# Helical minibinder replacements against a GntR family transcriptional regulator

The binder covered a surface of a GntR family transcriptional regulator made of helices, neighboring strands and a loop. Arginine and lysine side chains lay there among small and nonpolar residues, and the 83-residue minibinder met them with its first two helices.

Target sequence: MNTQLSIDLSSPIPPFEQIRSQLASMISIGALSPGARLSPVRALAADLGVATGTVARAYKELEAAGLVESRRRSGTVVRASSSNSTSSAAAQREVSEAIEELLLSSRRAGFGSETILALLRARLQQEKWQ

Starting binder: SNDEGMTEEEKIFKAALEAFLLEFITLLYEEFIDLYKAGKLTEKDKKEIIELLQDHAEMAEENNLKELAELAKEIIEMIKNAQ

Predicted complex (target, then binder):
């Protein structure tokens, strides 16, 4: 289950996009596996302090991207990865391997999680990553 | 409804919620019908489907989606009256 979703209200990125991108990332790296249920819209909205429409928009955009689907009583669930997306799967593995290399290097350098996140944030801003 | 009382952004979020709720209300209705026609509708099924429909009706009411709330309530009554 998703336990690490967070909203930064001081960010210029709208809350619905913050929700969408974090969930998409969790699905991409396998933290949310195929068949996993996303939180009900009302529950997540209450947890994050946002309107239900904000969560609904994020879920609909994930569905439109093919990452989740609506299932009767199960709610919104993560779709099984298509085997026809081999280039996407290879890209996901490559990113996952790069993250592991970053963590190993960071451990050697004595970097804590706070430092790693700050370095990534700075680099993403420098490259104007969106 | 009074569109002048809402920003463009508010209209987008309300429409997203409306589409979300309609999809799930329809899926729940279809599951009820499938189970009922197959003679497999249990009291547990009724309770679970009704609870979800009630939650969706409440979200619709809170967001001024009155027709959608009434649809969910009508389906709830159909389920309660199914033998």
């Amino acid at each position: 289950m998703n336990t690490q979703l967070s909203i930064d209200l001081s960010s210029p990125i709208p809350p619905f996009e913050q929700i969408r991108s974090q969930l998409a990332s969790m699905i991409s790296i396998g933290a949310l596996s195929p068949g996993a249920r996303l939180s009900p819209v009302r529950a997540l909205a209450a947890d994050l302090g946002v309107a239900t429409g904000t969560v609904a928009r994020a879920y609909k955009e994930l569905e439109a991207a093919g990452l989740v689907e609506s299932r009767r009583r199960s709610g919104t669930v993560v779709r099984a990865s298509s085997s026809n997306s081999t280039s996407s799967a290879a890209a996901q593995r490559e990113v996952s391997e790069a993250i592991e290399e970053l963590l190993l290097s960071s451990r050697r350098a004595g970097f804590g999680s706070e430092t790693i996140l700050a370095l990534l944030r700075a680099r993403l801003q420098q490259e104007k990553w969106q | 409804s009074n569109d002048e009382g809402m920003t463009e952004e508010e209209k987008i979020f309300k429409a997203a919620l409306e589409a979300f709720l309609l999809e799930f209300i329809t899926l729940l209705y279809e599951e009820f019908i499938d189970l009922y026609k197959a003679g497999k509708l249990t009291e547990k099924d009724k309770k679970e489907i009704i609870e979800l429909l009630q939650d969706h009706a409440e979200m619709a009411e809170e967001n001024n989606l009155k027709e959608l709330a009434e649809l969910a309530k009508e389906i709830i009554e159909m389920i309660k009256n199914a033998q």

All structures here were computed, so every effect on binding is a prediction, not a measurement. Each variant was compared with its parent, the best design up to that point. Replacements were always in the binder, and target residues are identified as such.

## Pro27 and Asp31

Proline in place of Leu27 and aspartate in place of Glu31 were predicted to diminish binding sharply. In helix 1, Leu27 had rested against the target's Ser70 and Arg72, while Glu31 formed a salt bridge with target Arg73. No reliable complex emerged. Proline may have disrupted the helix, though its effect was not isolated.

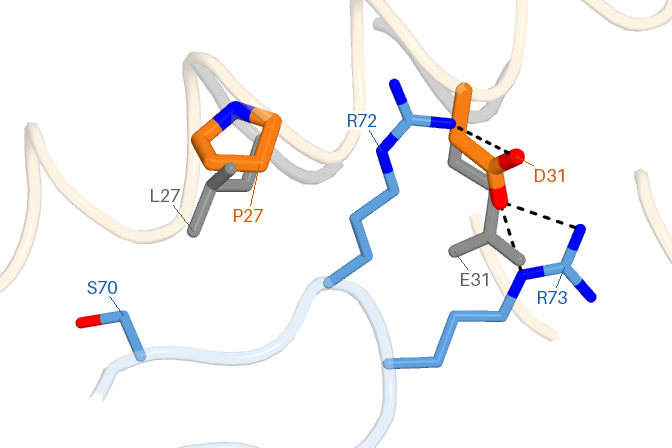
Pro27 and Asp31 near target Ser70, Arg72 and Arg73, with old side chains gray, new ones orange and target residues blue. The close-ups each come from a single predicted structure, whose polar contacts are dashed; the text goes by what most predictions agree on, which may be fewer bonds.

## His23 and Asp49

With histidine in place of Glu23 and aspartate in place of Ile49, the variant came out far behind in the prediction. Glu23 had paired with target Lys60 and hydrogen-bonded to target Ser70, and Ile49 in helix 2 had touched target Arg73. The binder's placement became too uncertain to assign new contacts.

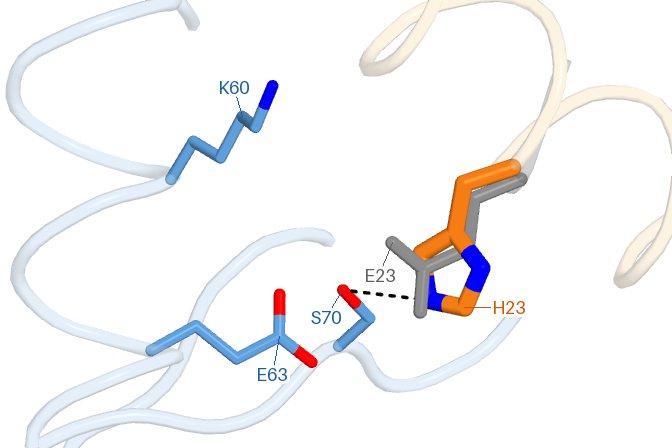
Histidine in place of Glu23, near target Lys60, Glu63 and Ser70.

## Leu30 and Lys31

Leucine in place of Glu30, with lysine in place of Glu31, underperformed badly in silico. Glu30 had only grazed target Arg72, whereas Glu31 had paired with target Arg73. No dependable binding mode was found, perhaps because the added positive charge faced these arginines.

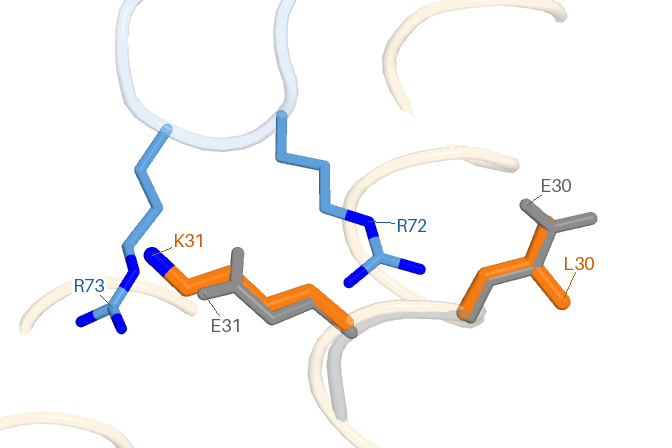
Leu30 and Lys31 overlaid on the parent's pose, near target Arg72 and Arg73.

## Leu23 and Tyr28

For leucine in place of Glu23 and tyrosine in place of Leu28, the predicted effect was strongly negative. The complex could not be modeled with confidence. Leucine could not reproduce Glu23's polar bonds, and tyrosine may have crowded the spot where Leu28 met target Arg73.

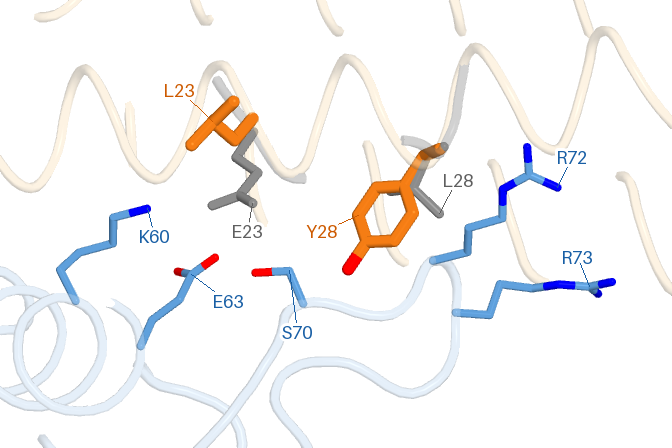
Leu23 and Tyr28 overlaid on the parent's pose, near target Lys60, Ser70 and Arg73.

## Glu12

Glutamate in place of Ile12 was predicted to boost binding. In helix 1, isoleucine had simply leaned on target Arg57, whereas glutamate formed a salt bridge with it. Matching the arginine's charge probably explained the gain, and this variant became the parent.

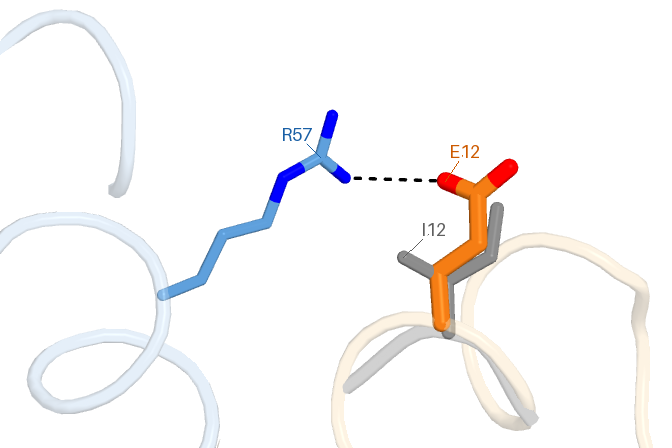
Glutamate in place of Ile12, beside target Arg57.

## Trp23 and Val27

Tryptophan in place of Glu23 and valine in place of Leu27 were expected to hurt binding severely. Both original residues had contacted target Ser70, and the variant had no trustworthy placement. Tryptophan's bulk, the lost charge or valine's shorter reach could have contributed.

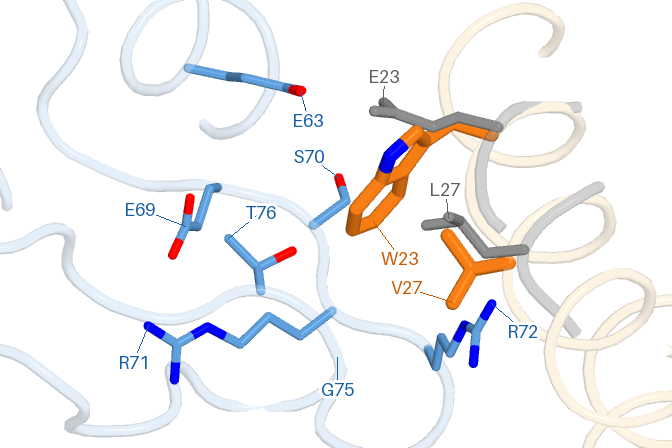
Trp23 and Val27 overlaid on the parent's pose, near target Glu63, Ser70 and Arg72.

## Glu55

Glutamate in place of Asp55 came out behind in the prediction. From helix 2, aspartate had held target Arg42 through a salt bridge and a backbone hydrogen bond, but glutamate hardly met it. Since the charge was unchanged, the extra length probably spoiled the geometry.

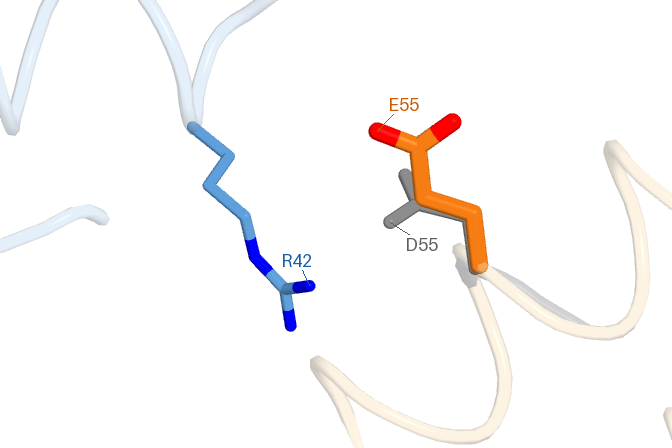
Glutamate in place of Asp55 near target Arg42, with the parent overlaid on the new pose.

## Arg23

Arginine in place of Glu23 underperformed in silico. It kept the hydrogen bond to target Ser70 and exchanged a salt bridge with target Lys60 for one with target Glu63, previously a nearby like charge. These contacts did not explain the decline.

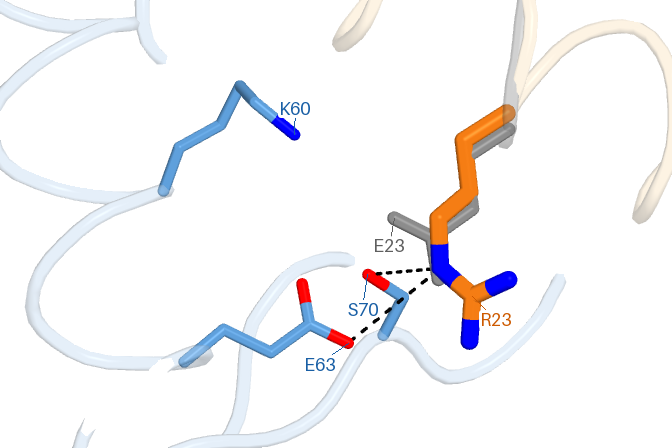
Arginine in place of Glu23, near target Lys60, Glu63 and Ser70.

## Leu24 and Glu55

Combining leucine in place of Phe24 with glutamate in place of Asp55 had a large negative predicted effect. Phe24 had lain against the target's Ser70 and Gly75, Asp55 had held target Arg42, and the new interface was unresolved. Glu55 alone had cost less, suggesting that losing the ring added to the damage.

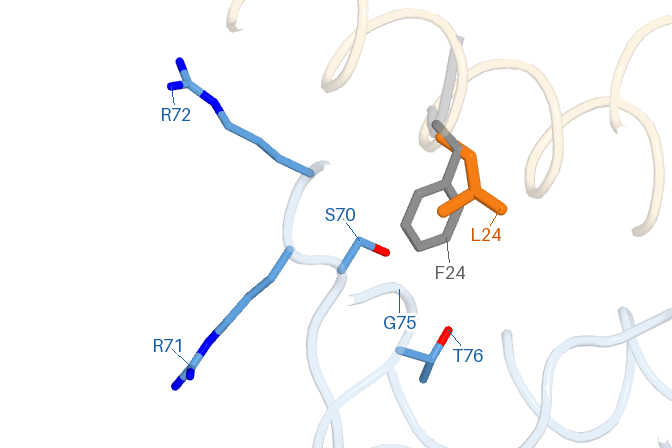
Leu24 overlaid on the parent's pose, near target Ser70, Gly75 and Thr76.

## Arg48 and His52

Arginine in place of Glu48 and histidine in place of Leu52 were predicted to diminish binding greatly. Target Arg73 had received a salt bridge from Glu48 and nonpolar contact from Leu52. Charge repulsion and poorer packing were plausible causes, but there was no credible complex to inspect.

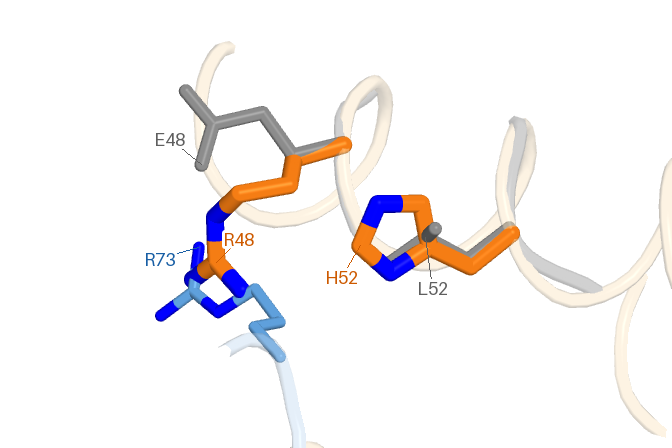
Arg48 and His52 overlaid on the parent's pose, beside target Arg73.

## Asp49

On its own, aspartate in place of Ile49 fell far behind in the prediction. It formed a salt bridge with target Arg73, which also gained packing from binder Asp45 but lost it from binder Leu28. The new charge pair apparently could not make up for isoleucine's nonpolar bulk.

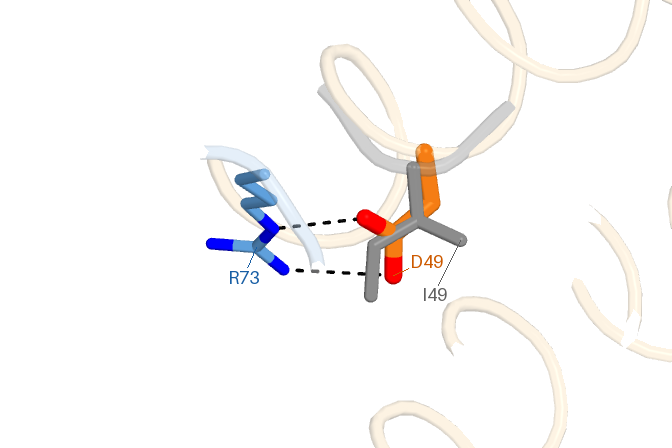
Aspartate in place of Ile49, beside target Arg73.

## Tyr24 and Pro45

Tyrosine in place of Phe24, together with proline in place of Asp45, was expected to hurt binding. Tyrosine preserved the ring's contacts and added hydrogen bonds to the target's Ser70, Thr76 and Gly75 backbone. Proline gave up the salt bridge to target Arg73. That loss, or strain in helix 2, may have outweighed the new bonds, but neither replacement was tested alone.

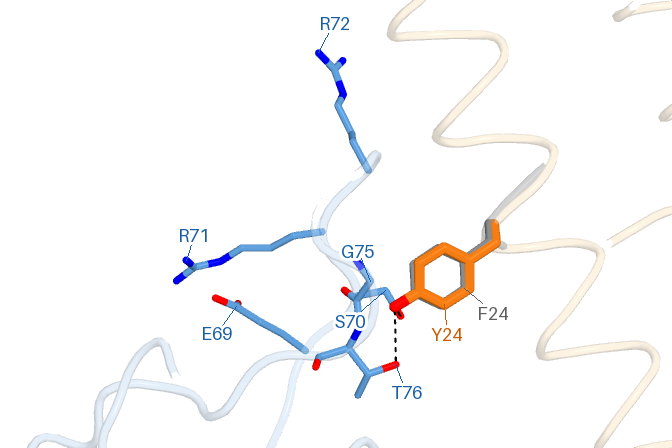
Tyrosine in place of Phe24, near target Ser70, Gly75 and Thr76.

## Lys29

Lysine in place of Tyr29 underperformed by a wide margin in silico. Tyr29 had made no persistent target contact, yet the variant could not be placed reliably. The tyrosine may have supported the binder's own fold.

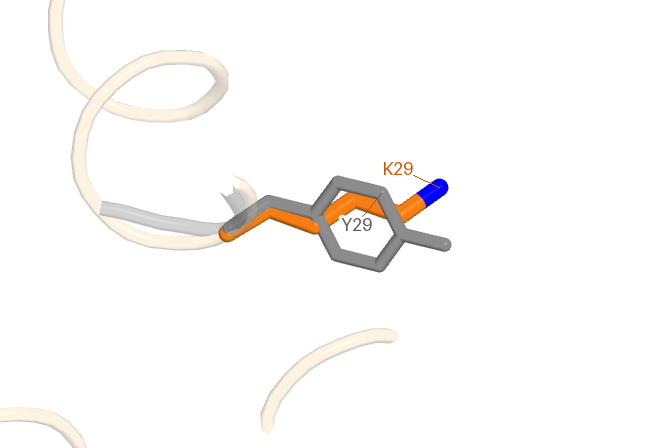
Lys29 overlaid on the parent's pose, with no target residue close enough to draw.

## Phe17 and Asp24

The predicted effect of phenylalanine in place of Leu17 and aspartate in place of Phe24 was strongly negative. Phe17 kept leucine's contacts with target Thr52 and Ala56 and also reached target Gly53. Asp24 traded ring packing for a hydrogen bond to target Ser70. Meanwhile, Glu12 lost its bridge to target Arg57 and Glu23 its bond to target Ser70, suggesting that helix 1 sat less well.

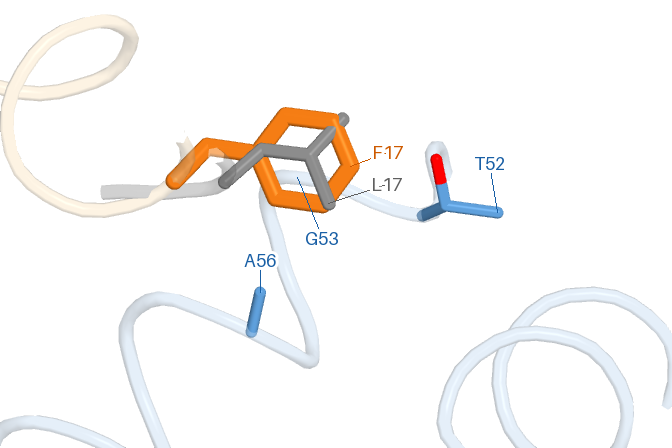
Phenylalanine in place of Leu17, near target Thr52, Gly53 and Ala56.

## Trp20 and Asp31

Tryptophan in place of Phe20 and aspartate in place of Glu31 left predicted binding about unchanged. The larger ring still met the target's Val41, Ala56 and Lys60, though not its Tyr59. Asp31 stopped packing against target Arg73 but formed salt bridges with both it and target Arg72. Gains and losses may have balanced, and the parent was retained.

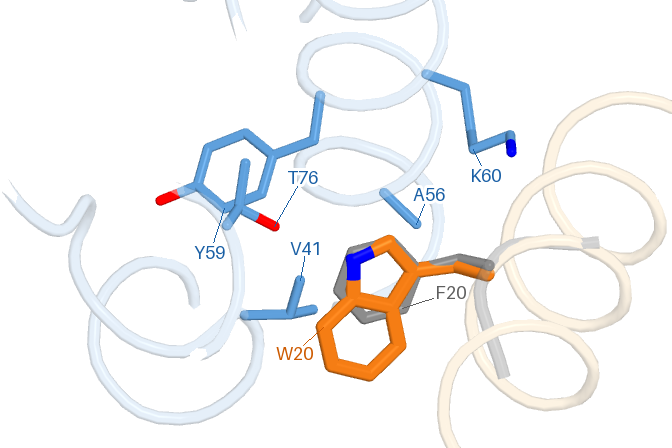
Tryptophan in place of Phe20, near target Val41, Ala56, Tyr59 and Lys60.

## Glu13 and Glu19

With glutamate in place of both Phe13 and Ala19, the variant came out far ahead in the prediction. Phe13 had touched the target's Phe16, Gly53 and Arg57. Glu13 kept the last two contacts and hydrogen-bonded to target Thr54. Glu19 formed a salt bridge with target Lys60, which alanine had scarcely reached, and binder Leu17 gained contact with target Gly53. Both acids plausibly suited this basic stretch, though their shares were unknown. Both joined Glu12 in the new parent.

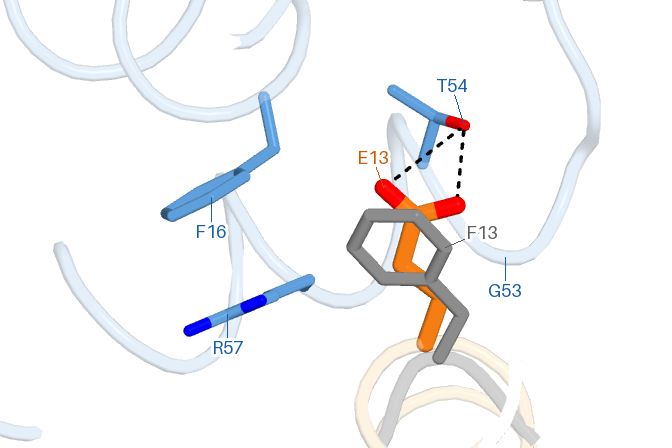
Glutamate in place of Phe13, near target Phe16, Gly53, Thr54 and Arg57.

## Lys23

Lysine in place of Glu23 finished roughly level with the parent in silico and was not kept. Like arginine earlier, it switched from target Lys60 to target Glu63 while retaining the bond to target Ser70. Binder Glu31 gained a hydrogen bond to the backbone of target Arg73, possibly offsetting packing lost by binder Leu17 and Phe20.

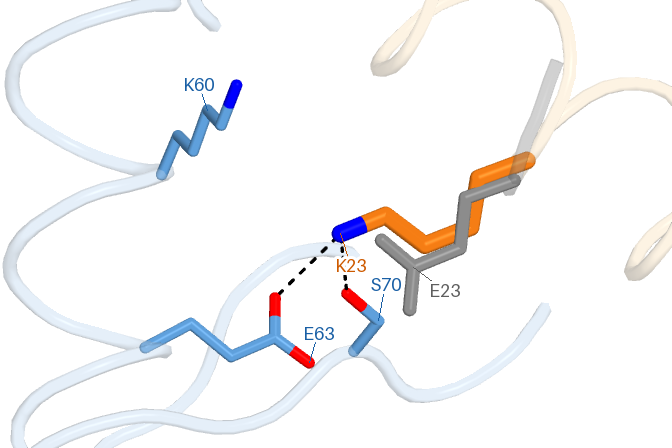
Lysine in place of Glu23, near target Lys60, Glu63 and Ser70.

## Thr13 and Trp48

Threonine in place of Glu13 and tryptophan in place of Glu48 were predicted to diminish binding. Threonine touched target Gly53 but no longer target Thr54 or Arg57, and tryptophan lay against target Arg73 without a salt bridge. New bridges from binder Glu30 and Glu31 to target Arg72 apparently did not compensate for these losses and reduced packing elsewhere.

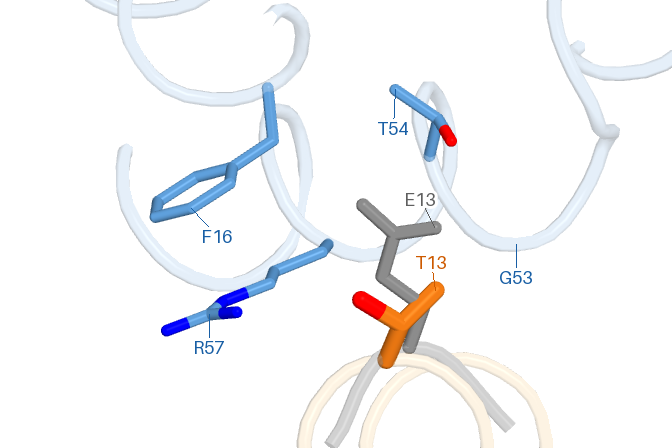
Threonine in place of Glu13, near target Gly53, Thr54 and Arg57.

## Met31

Methionine in place of Glu31 underperformed in silico. It still touched target Arg72 and Arg73, but the latter lost this salt bridge and its contacts with binder Leu28, Ile49 and Leu52. An acid at position 31 may have held the arginine against those nonpolar side chains.

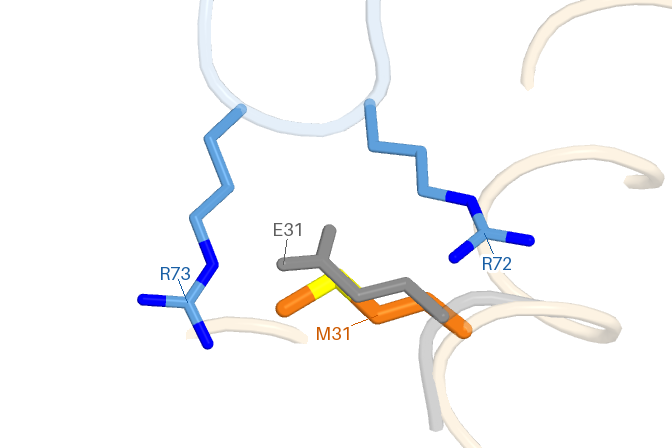
Methionine in place of Glu31, near target Arg72 and Arg73.

## Glu12, Glu13 and Glu19 together

The best design carried glutamate in place of Ile12, Phe13 and Ala19. It came out far ahead of the starting binder in the prediction, with a confidently modeled interface.

Final binder: SNDEGMTEEEKEEKAALEEFLLEFITLLYEEFIDLYKAGKLTEKDKKEIIELLQDHAEMAEENNLKELAELAKEIIEMIKNAQ

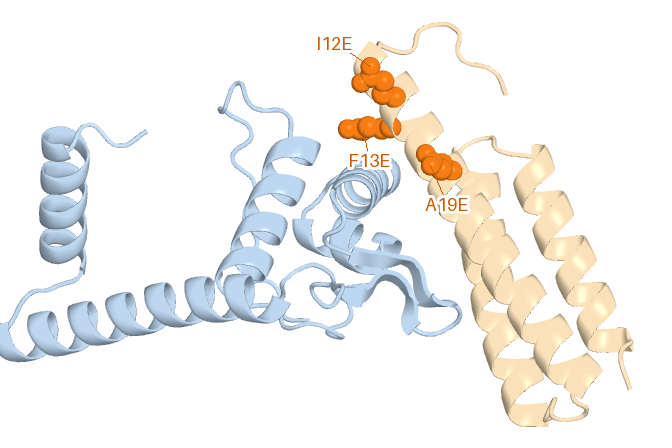
The final complex, with the target pale blue, the binder pale orange and side chains that differ from the start as orange spheres.

## What the predictions favored

The predictions favored acidic side chains facing the target's positive charges, arranged around nonpolar contacts. On helix 1, Glu12 and Glu13 met the target's Arg57 and Thr54, Glu19 and Glu23 its Lys60, and Glu31 and Asp34 its Arg73 and Arg72. On helix 2, Asp45 and Glu48 paired with target Arg73, while Asp55, Glu58 and Glu62 surrounded target Arg42. The shorter acid was preferred at position 55. Position 23, between opposite target charges, accepted lysine but fared worse with arginine in an earlier parent.

Nonpolar contact came from binder Leu17, the rings at positions 20 and 24, Leu27, and the cluster of Leu28, Ile49 and Leu52 around target Arg73. Tryptophan at 20 was tolerated alongside aspartate at 31.

The predictions argued against aspartate at 49, methionine at 31 and lysine at 29, even though that last position lay outside the interface. Less certainly, because they appeared only in pairs, they also disfavored helical prolines and removal of the ring at 24. Added acids were favored where they could reach a polar partner while leaving the nonpolar core of the interface intact.